Mutations in an antibody Fv against UPF0122 protein TCEL_01833

The target, UPF0122 protein TCEL_01833 from Eubacteriales: MDKLSYIVLLLDFYRNLLTEKQRDIMSRHYEEDMSLAEIAEEYGISRQAVHDIIKRSEKILIDYENELGLVDRFLKQKQELIKIKELLSKYEENEDIKKSIEILNKLLDI

The starting antibody Fv: VH: QITLKESGPTLVKPTQTLTLTCTVSGFSGTGYQDHWIRQPPGKALEWLGVISNVDIKSYNAAFMSRLTITKDNSKNQVVLTMNNMDPVDTATYYCARALEVLFALDYWGQGTLVTVSS VL: DIQMTQSPSSLSASVGDRVTITCKASQDVDMFVAWYQQKPGKAPKLLIYDVDDRHTGVPDRFSGSGYGTDFTFTISSLQPEDIATYFCQQIKKYPGTFGQGTKLEIK

A model of the two together, with the target as the first chain:
Amino acid sequence: MDKLSYIVLLLDFYRNLLTEKQRDIMSRHYEEDMSLAEIAEEYGISRQAVHDIIKRSEKILIDYENELGLVDRFLKQKQELIKIKELLSKYEENEDIKKSIEILNKLLDI
Amino acid sequence: QITLKESGPTLVKPTQTLTLTCTVSGFSGTGYQDHWIRQPPGKALEWLGVISNVDIKSYNAAFMSRLTITKDNSKNQVVLTMNNMDPVDTATYYCARALEVLFALDYWGQGTLVTVSS
Amino acid sequence: DIQMTQSPSSLSASVGDRVTITCKASQDVDMFVAWYQQKPGKAPKLLIYDVDDRHTGVPDRFSGSGYGTDFTFTISSLQPEDIATYFCQQIKKYPGTFGQGTKLEIK
């Protein structure tokens, strides 16, 4: 997982632990693809101030993940479910196994 | 102290498969990714691929058809396999670890020069 | 793939000089740039990550700046031991591409 994907995943778990301003700026930049200049204009602040807010917000998210590990736990669980699906796939002629694979697909959001 | 060490053949003939092993020691944490990077003599570093502690993988598309990265967690090893070697693949091969808090490559092996020649 | 274009390719400066190296990304990489020092026959060493954060044990004379596509690495007062090749890397998206390098020489 690259760093952009990781930051977006951190936001999925932890955005509500940021201040409203931090959360909004992070979402605008990373999820809505707004430039620092566009965000700075809307907030009436400098581009450097936006940069500093983004950098501080990323550190806060990483610090929460270091303490809580929700992203790490989610990724581990997802990988184990994928492994179970792979092990079962060679027996999918069995109707109960086929139904089990369908449940796994729902858990993996496929 | 965290150390990474690359091991494997230093001379490979064209068309053969290269297998390199990175052994990691002195690390007891989680939240890391192990990368393979190469450097042809006198040239820039080329990123090859990555594997996370939970087996999430990504490969450079330029090498994807002949590149495989695997882990053996029981031995603290990361293995690079590269098929169909060519003389242009002559390079120093590095393994490196990025801790999740950094994502930058803060631990590097010393590298191993692999020469591909008849 | 995101290309990192580094300049200059080589640079000669005197001890005590301020040295500046630039990297330009072909796409927006936010702050996700790292800088490495590589001495001959050695593995690269991380100096700067997240555009401007010094890695542990890196002297204060090394610094970075930028955001988006234009990045700068600076040595405020060049020392003899700083003879090396310097590389930038973007780490926003895989492949984590490197700049071509800047060979720094003293004198």

Binder residues carry HC or LC for the heavy or light chain, and numbering runs sequentially along each chain. All structures and binding outcomes here come from computation, and none has been measured.

The site is mostly helical. It includes the target's N-terminal stretch from Met1 to Ile7, a ring-bearing patch at His29 and Tyr30, a surface running from His51 through Lys55 to Ile62, and the segment from Asp72 to Lys83. Each mutant is compared with the incumbent, the best design so far, which is initially the starting Fv.

1. What does LC Val51Trp do in CDR-L2? The predicted effect is negative, so valine stays. Valine only grazes target His51, whereas tryptophan lies against it and forms a hydrogen bond. Elsewhere, LC Lys92 loses its packing with target Leu4, so accommodating the large ring may disturb the wider fit.

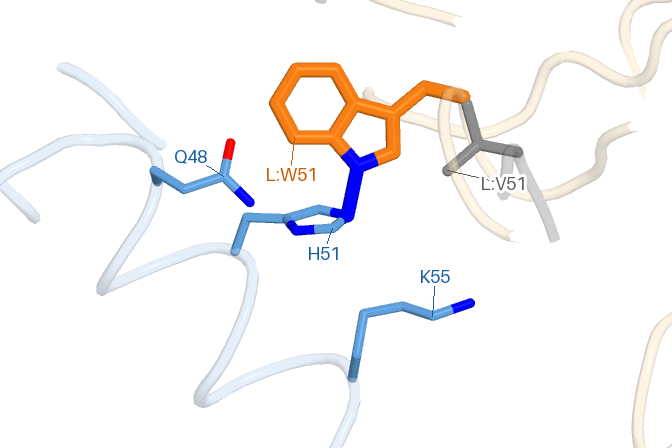
LC Val51Trp near target Gln48, His51 and Lys55, with the old side chain gray, the new one orange and target residues blue. Throughout, dashed lines are the polar contacts of just the one model drawn; the text follows the consensus of the predictions, so the two can differ.

2. How does LC Asp50Asn, which removes a charge from CDR-L2, fare? Its predicted effect is neutral, and the incumbent stands. Aspartate has a salt bridge to target Lys3 and a backbone hydrogen bond with target Lys55. Asparagine replaces these with a hydrogen bond to Lys3, suggesting that a polar group of similar shape can stand in for the charge.

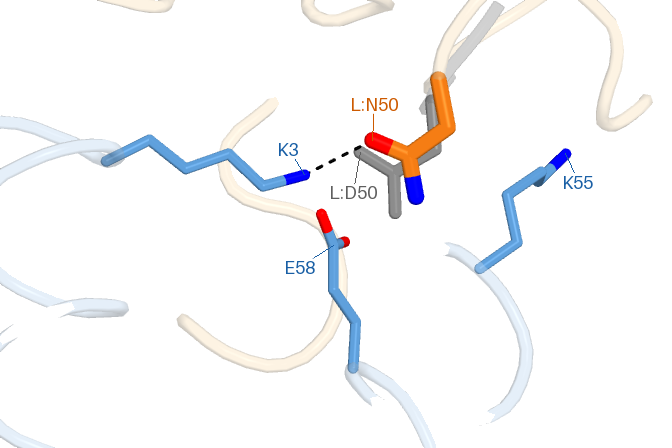
LC Asp50Asn with target Lys3, Lys55 and Glu58.

3. What happens at the same position with LC Asp50Val? The predicted effect is strongly negative, and aspartate remains. The mutant cannot be placed reliably on the target, so its contacts are unknown. A branched hydrocarbon probably fits poorly where aspartate and asparagine both offer target Lys3 a polar partner.

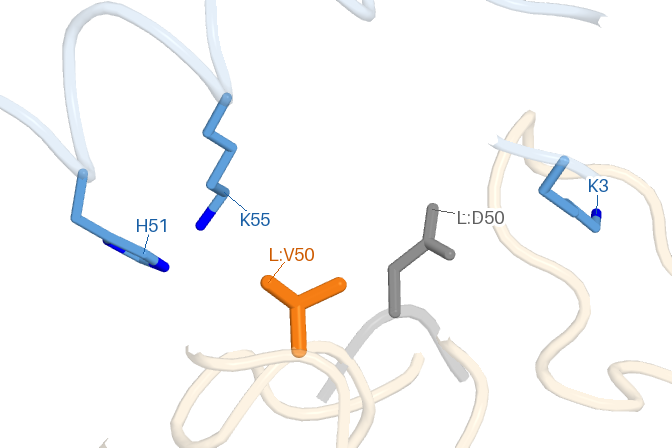
LC Asp50Val with target Lys3, His51 and Lys55.

4. What follows from LC Asp52Ser, further along CDR-L2? The mutation is neutral in the prediction and is not kept. The salt bridge to target Lys55 disappears, and serine finds no lasting contact. LC Asp53 also pairs with that lysine and may cover the loss.

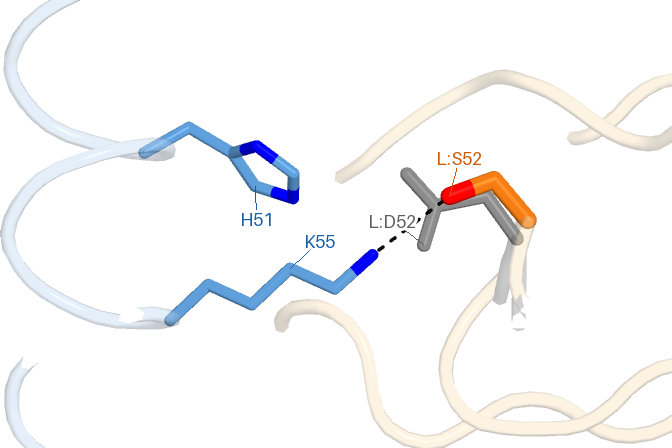
LC Asp52Ser with target His51 and Lys55.

5. How does the neighbouring mutation, LC Asp53Ser, compare with the incumbent? With a neutral predicted effect, it does not displace it. A hydrogen bond to target Lys55 replaces the salt bridge, which apparently suffices while LC Asp52 still supplies an acid.

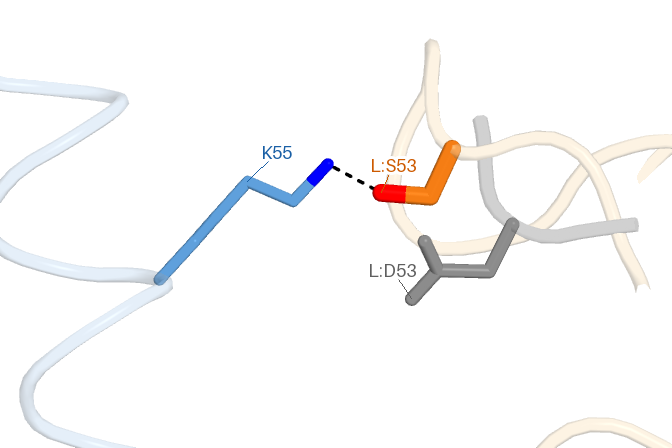
LC Asp53Ser with target Lys55.

6. What comes of lengthening an acid in CDR-H2 through HC Asp55Glu? The predicted effect is negligible, so aspartate stays. Its salt bridge to target Lys83 gives way to glancing contact with target Gln79 and Lys83, which suggests that this ion pair contributes little.

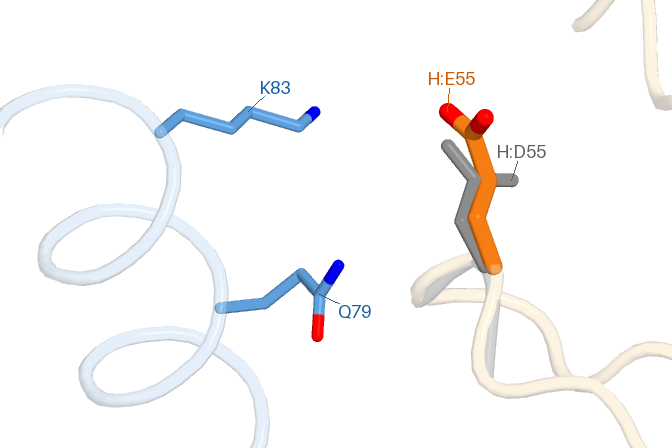
HC Asp55Glu with target Gln79 and Lys83.

7. How does CDR-H2 respond to HC Asn53Pro? The predicted effect is neutral, leaving the incumbent in place. Asparagine only brushes target Asp72, and proline has no stable partner. HC Val54 gains packing with target Leu75 as HC Ile56 loses it, HC Val101 reaches target Tyr6, and HC Gln33 loses its hydrogen bond to the backbone of target Met1. These shifts may cancel out.

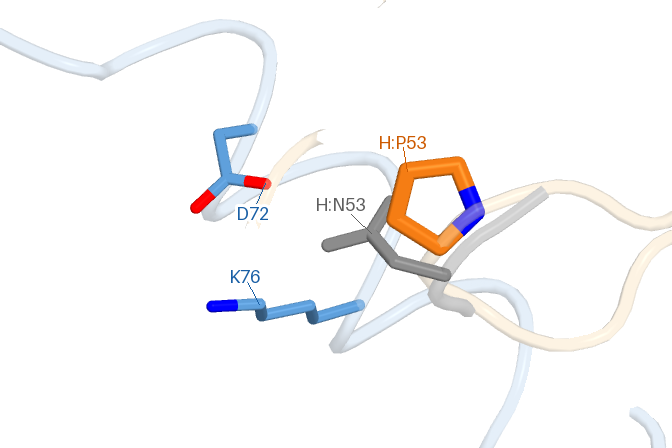
HC Asn53Pro with target Asp72 and Lys76.

8. What does LC Asp30His bring to CDR-L1? Its predicted effect is neutral, and it is not adopted. Aspartate touches and hydrogen-bonds to target His29, while histidine rests against target His29 and Tyr30 without that bond. Broader packing seems to offset the polar loss.

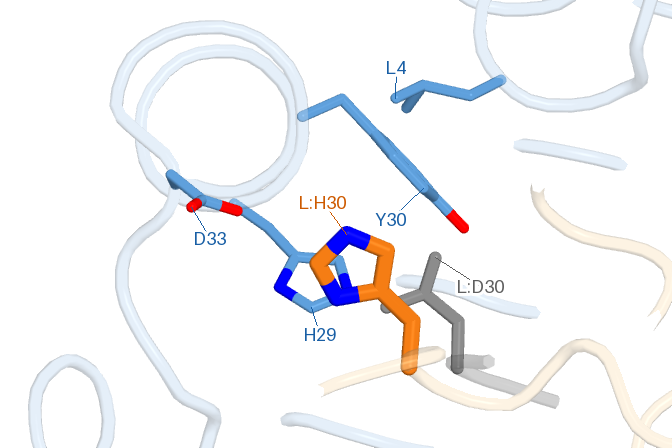
LC Asp30His with target Leu4, His29, Tyr30 and Asp33.

9. What happens when HC Val101Gly removes a side chain from CDR-H3? The predicted effect is positive, and this mutant becomes the incumbent. Valine packs against target Ile62, which glycine hardly reaches, so the contacts do not explain the gain. Glycine may relieve crowding or allow a backbone shape that valine resists.

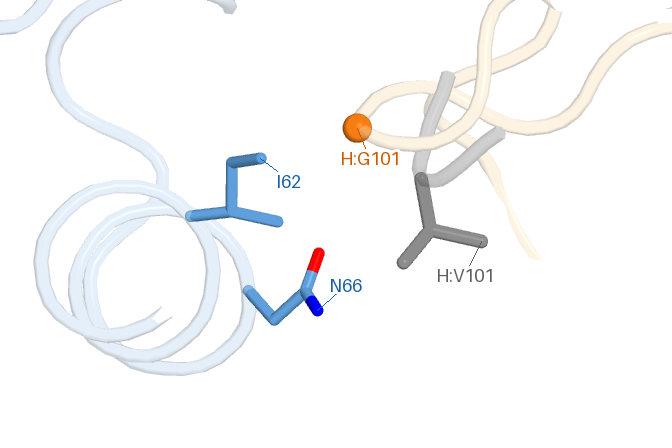
HC Val101Gly with target Ile62 and Asn66.

10. With HC Gly101 in place, how does HC Asn53Leu fare in CDR-H2? A negative predicted effect rules it out. In this incumbent, asparagine hydrogen-bonds to target Asp72, while leucine holds no steady contact. Added packing between LC Tyr67 and target His29 does not compensate. Losing the bond may be the cost, since proline was tolerated when asparagine only brushed Asp72.

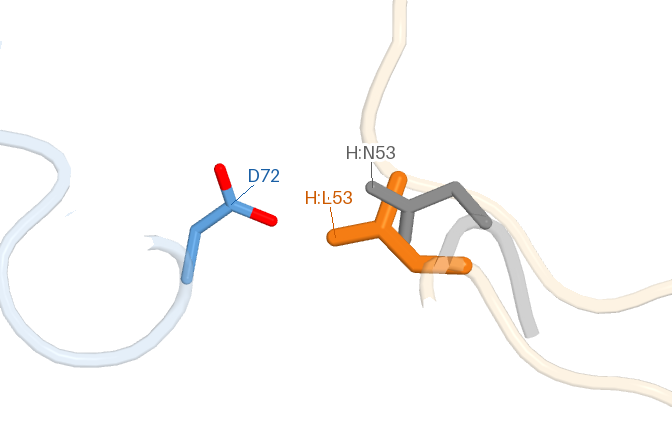
HC Asn53Leu with target Asp72.

11. What results from HC Leu102Ile, a change of branching in CDR-H3? The predicted effect is neutral, and leucine is retained. Marginal contact with target Lys3 becomes a backbone hydrogen bond, with no evident benefit.

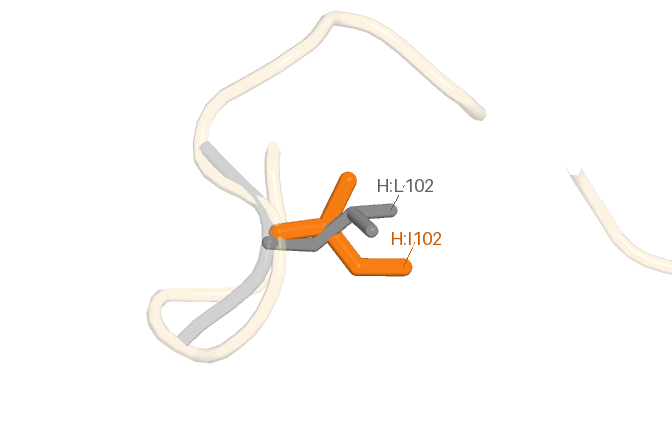
HC Leu102Ile, with no target residue near enough to be drawn.

12. What does an aromatic ring do in CDR-L2, as LC Asp50Phe? The predicted effect is strongly negative, and the mutant is dropped. Aspartate bonds with target Lys3 and Lys55, though it sits near the like charge of target Glu58. Phenylalanine yields no dependable bound structure. Together with the valine and asparagine results, this points to a need for a small polar side chain.

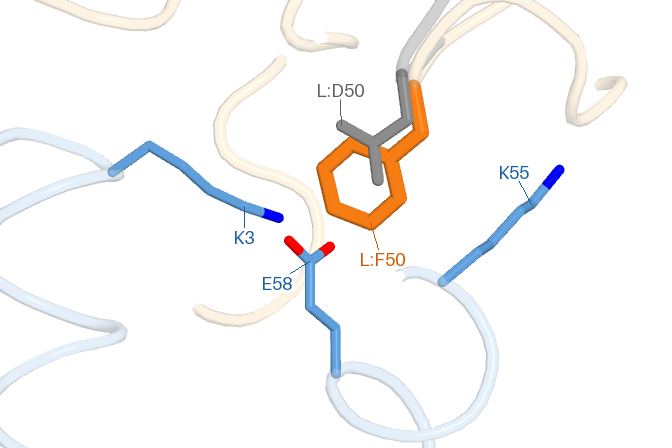
LC Asp50Phe with target Lys3, Lys55 and Glu58.

13. How does HC Phe103Leu play out in CDR-H3? It has a negative predicted effect, so phenylalanine stays. The ring covers target Asp2, Lys3 and Tyr6, whereas leucine no longer reaches Asp2. HC Leu102 gains a backbone hydrogen bond with target Lys3 and LC Asp53 a salt bridge to target Lys59, but the broad aromatic surface appears to matter more.

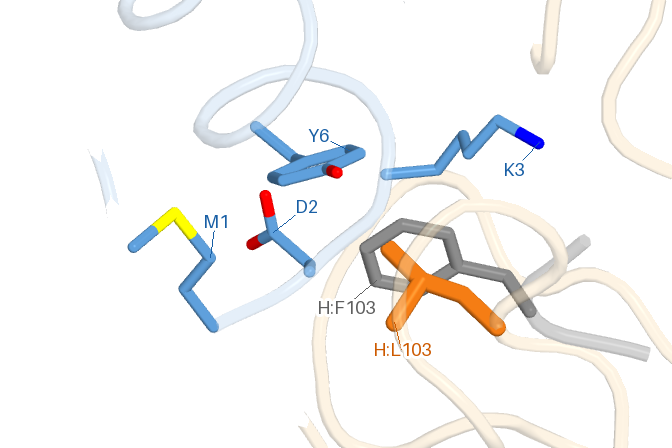
HC Phe103Leu with target Met1, Asp2, Lys3 and Tyr6.

14. What about HC Gly101Ile in the same loop? Here the predicted effect is negative, and glycine is kept. Isoleucine restores the packing against target Ile62 that glycine lacks. Both valine and isoleucine make that contact and both trail glycine, so small size or backbone freedom probably counts for more.

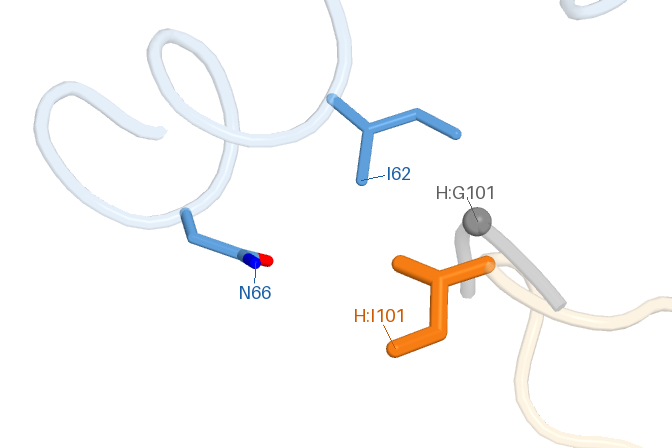
HC Gly101Ile with target Ile62 and Asn66.

15. What does HC Leu102Glu do by adding an acid to CDR-H3? The predicted effect is neutral, and the incumbent continues. Where leucine skims target Lys3, glutamate forms a backbone hydrogen bond but no salt bridge, and LC Lys92 loses its packing with target Leu4. Placing an acid near a lysine does not guarantee an ion pair.

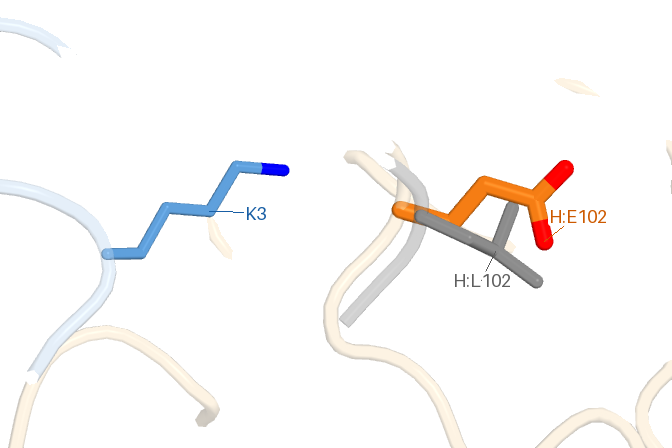
HC Leu102Glu with target Lys3.

16. How does LC Lys92Trp fare in CDR-L3? Its predicted effect is positive, making this mutant the incumbent. Lysine packs only against target Leu4, while tryptophan spans target Lys3, Leu4 and Tyr30. Elsewhere, HC Val54 gains packing with target Leu75, HC Gly101 a backbone hydrogen bond with target Lys3, and LC Asp30 a hydrogen bond to target Tyr30. HC Gln33 and LC Tyr94 lose their bonds to the backbone of target Met1, and LC Asp50 its salt bridge to target Lys3. The wider packing and new bonds seem to outweigh these losses.

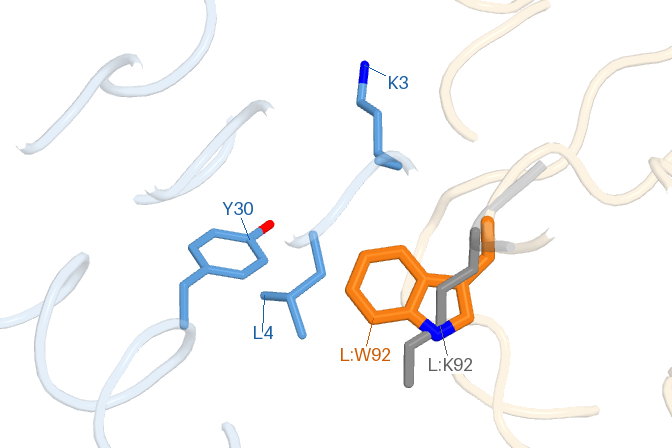
LC Lys92Trp with target Lys3, Leu4 and Tyr30.

17. With LC Trp92 carried forward, what does LC Asp53Gln do in CDR-L2? The predicted effect is negative, so aspartate remains. The salt bridge to target Lys55 becomes simple packing, and LC Asp52 stops packing against that lysine. The tolerated serine kept a hydrogen bond, so a polar link may be what matters, although serine was tried in an earlier incumbent.

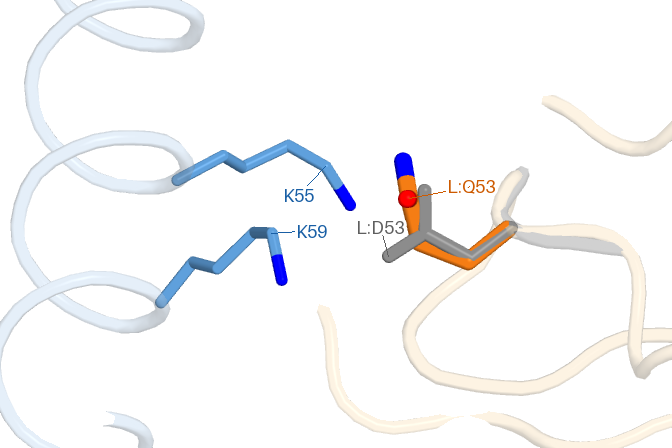
LC Asp53Gln with target Lys55 and Lys59.

18. How does HC Leu102Ile behave in this incumbent's CDR-H3? Once again the predicted effect is neutral, and leucine stays. Both side chains only graze target Lys3, and LC Asp52 loses packing with target Lys55 at no clear cost. The side chain at HC position 102 appears to contribute little.

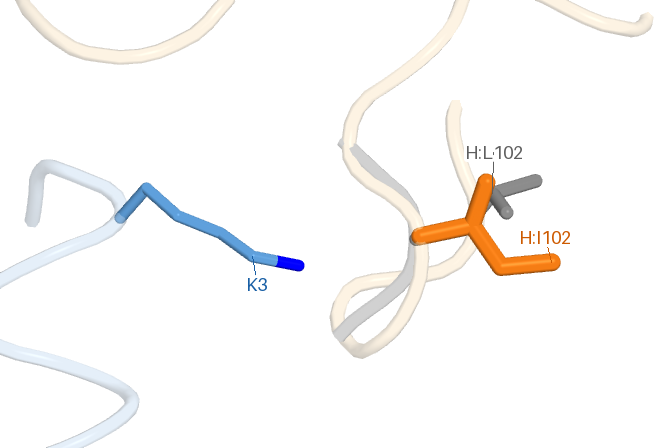
HC Leu102Ile with target Lys3.

The best design overall carries HC Val101Gly and LC Lys92Trp: VH: QITLKESGPTLVKPTQTLTLTCTVSGFSGTGYQDHWIRQPPGKALEWLGVISNVDIKSYNAAFMSRLTITKDNSKNQVVLTMNNMDPVDTATYYCARALEGLFALDYWGQGTLVTVSS VL: DIQMTQSPSSLSASVGDRVTITCKASQDVDMFVAWYQQKPGKAPKLLIYDVDDRHTGVPDRFSGSGYGTDFTFTISSLQPEDIATYFCQQIWKYPGTFGQGTKLEIK

It is predicted to be far better than the starting Fv, with moderate confidence in the modelled interface.

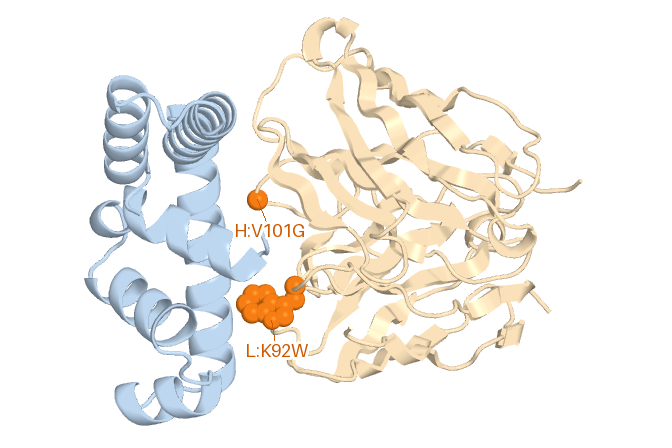
The whole final complex, with the target pale blue, the binder pale orange and the side chains that differ from the start as orange spheres.

Against this target, the predictions favor aromatic surfaces around the N-terminal stretch: LC Trp92 against target Lys3, Leu4 and Tyr30, and HC Phe103 against target Asp2, Lys3 and Tyr6. They also favor glycine at HC 101, a small polar residue at LC 50, a polar bond from LC 53 to target Lys55, and HC Asn53 where it can bond to target Asp72. LC Phe32, LC Tyr67 and HC Val54 add packing, though no mutation tests them. HC 55, HC 102, LC 30 and LC 52 tolerate the replacements tried.

The predictions disfavor hydrophobic residues at LC 50 above all. They also argue against tryptophan at LC 51, glutamine at LC 53, branched side chains at HC 101, and leucine at HC 53 or HC 103.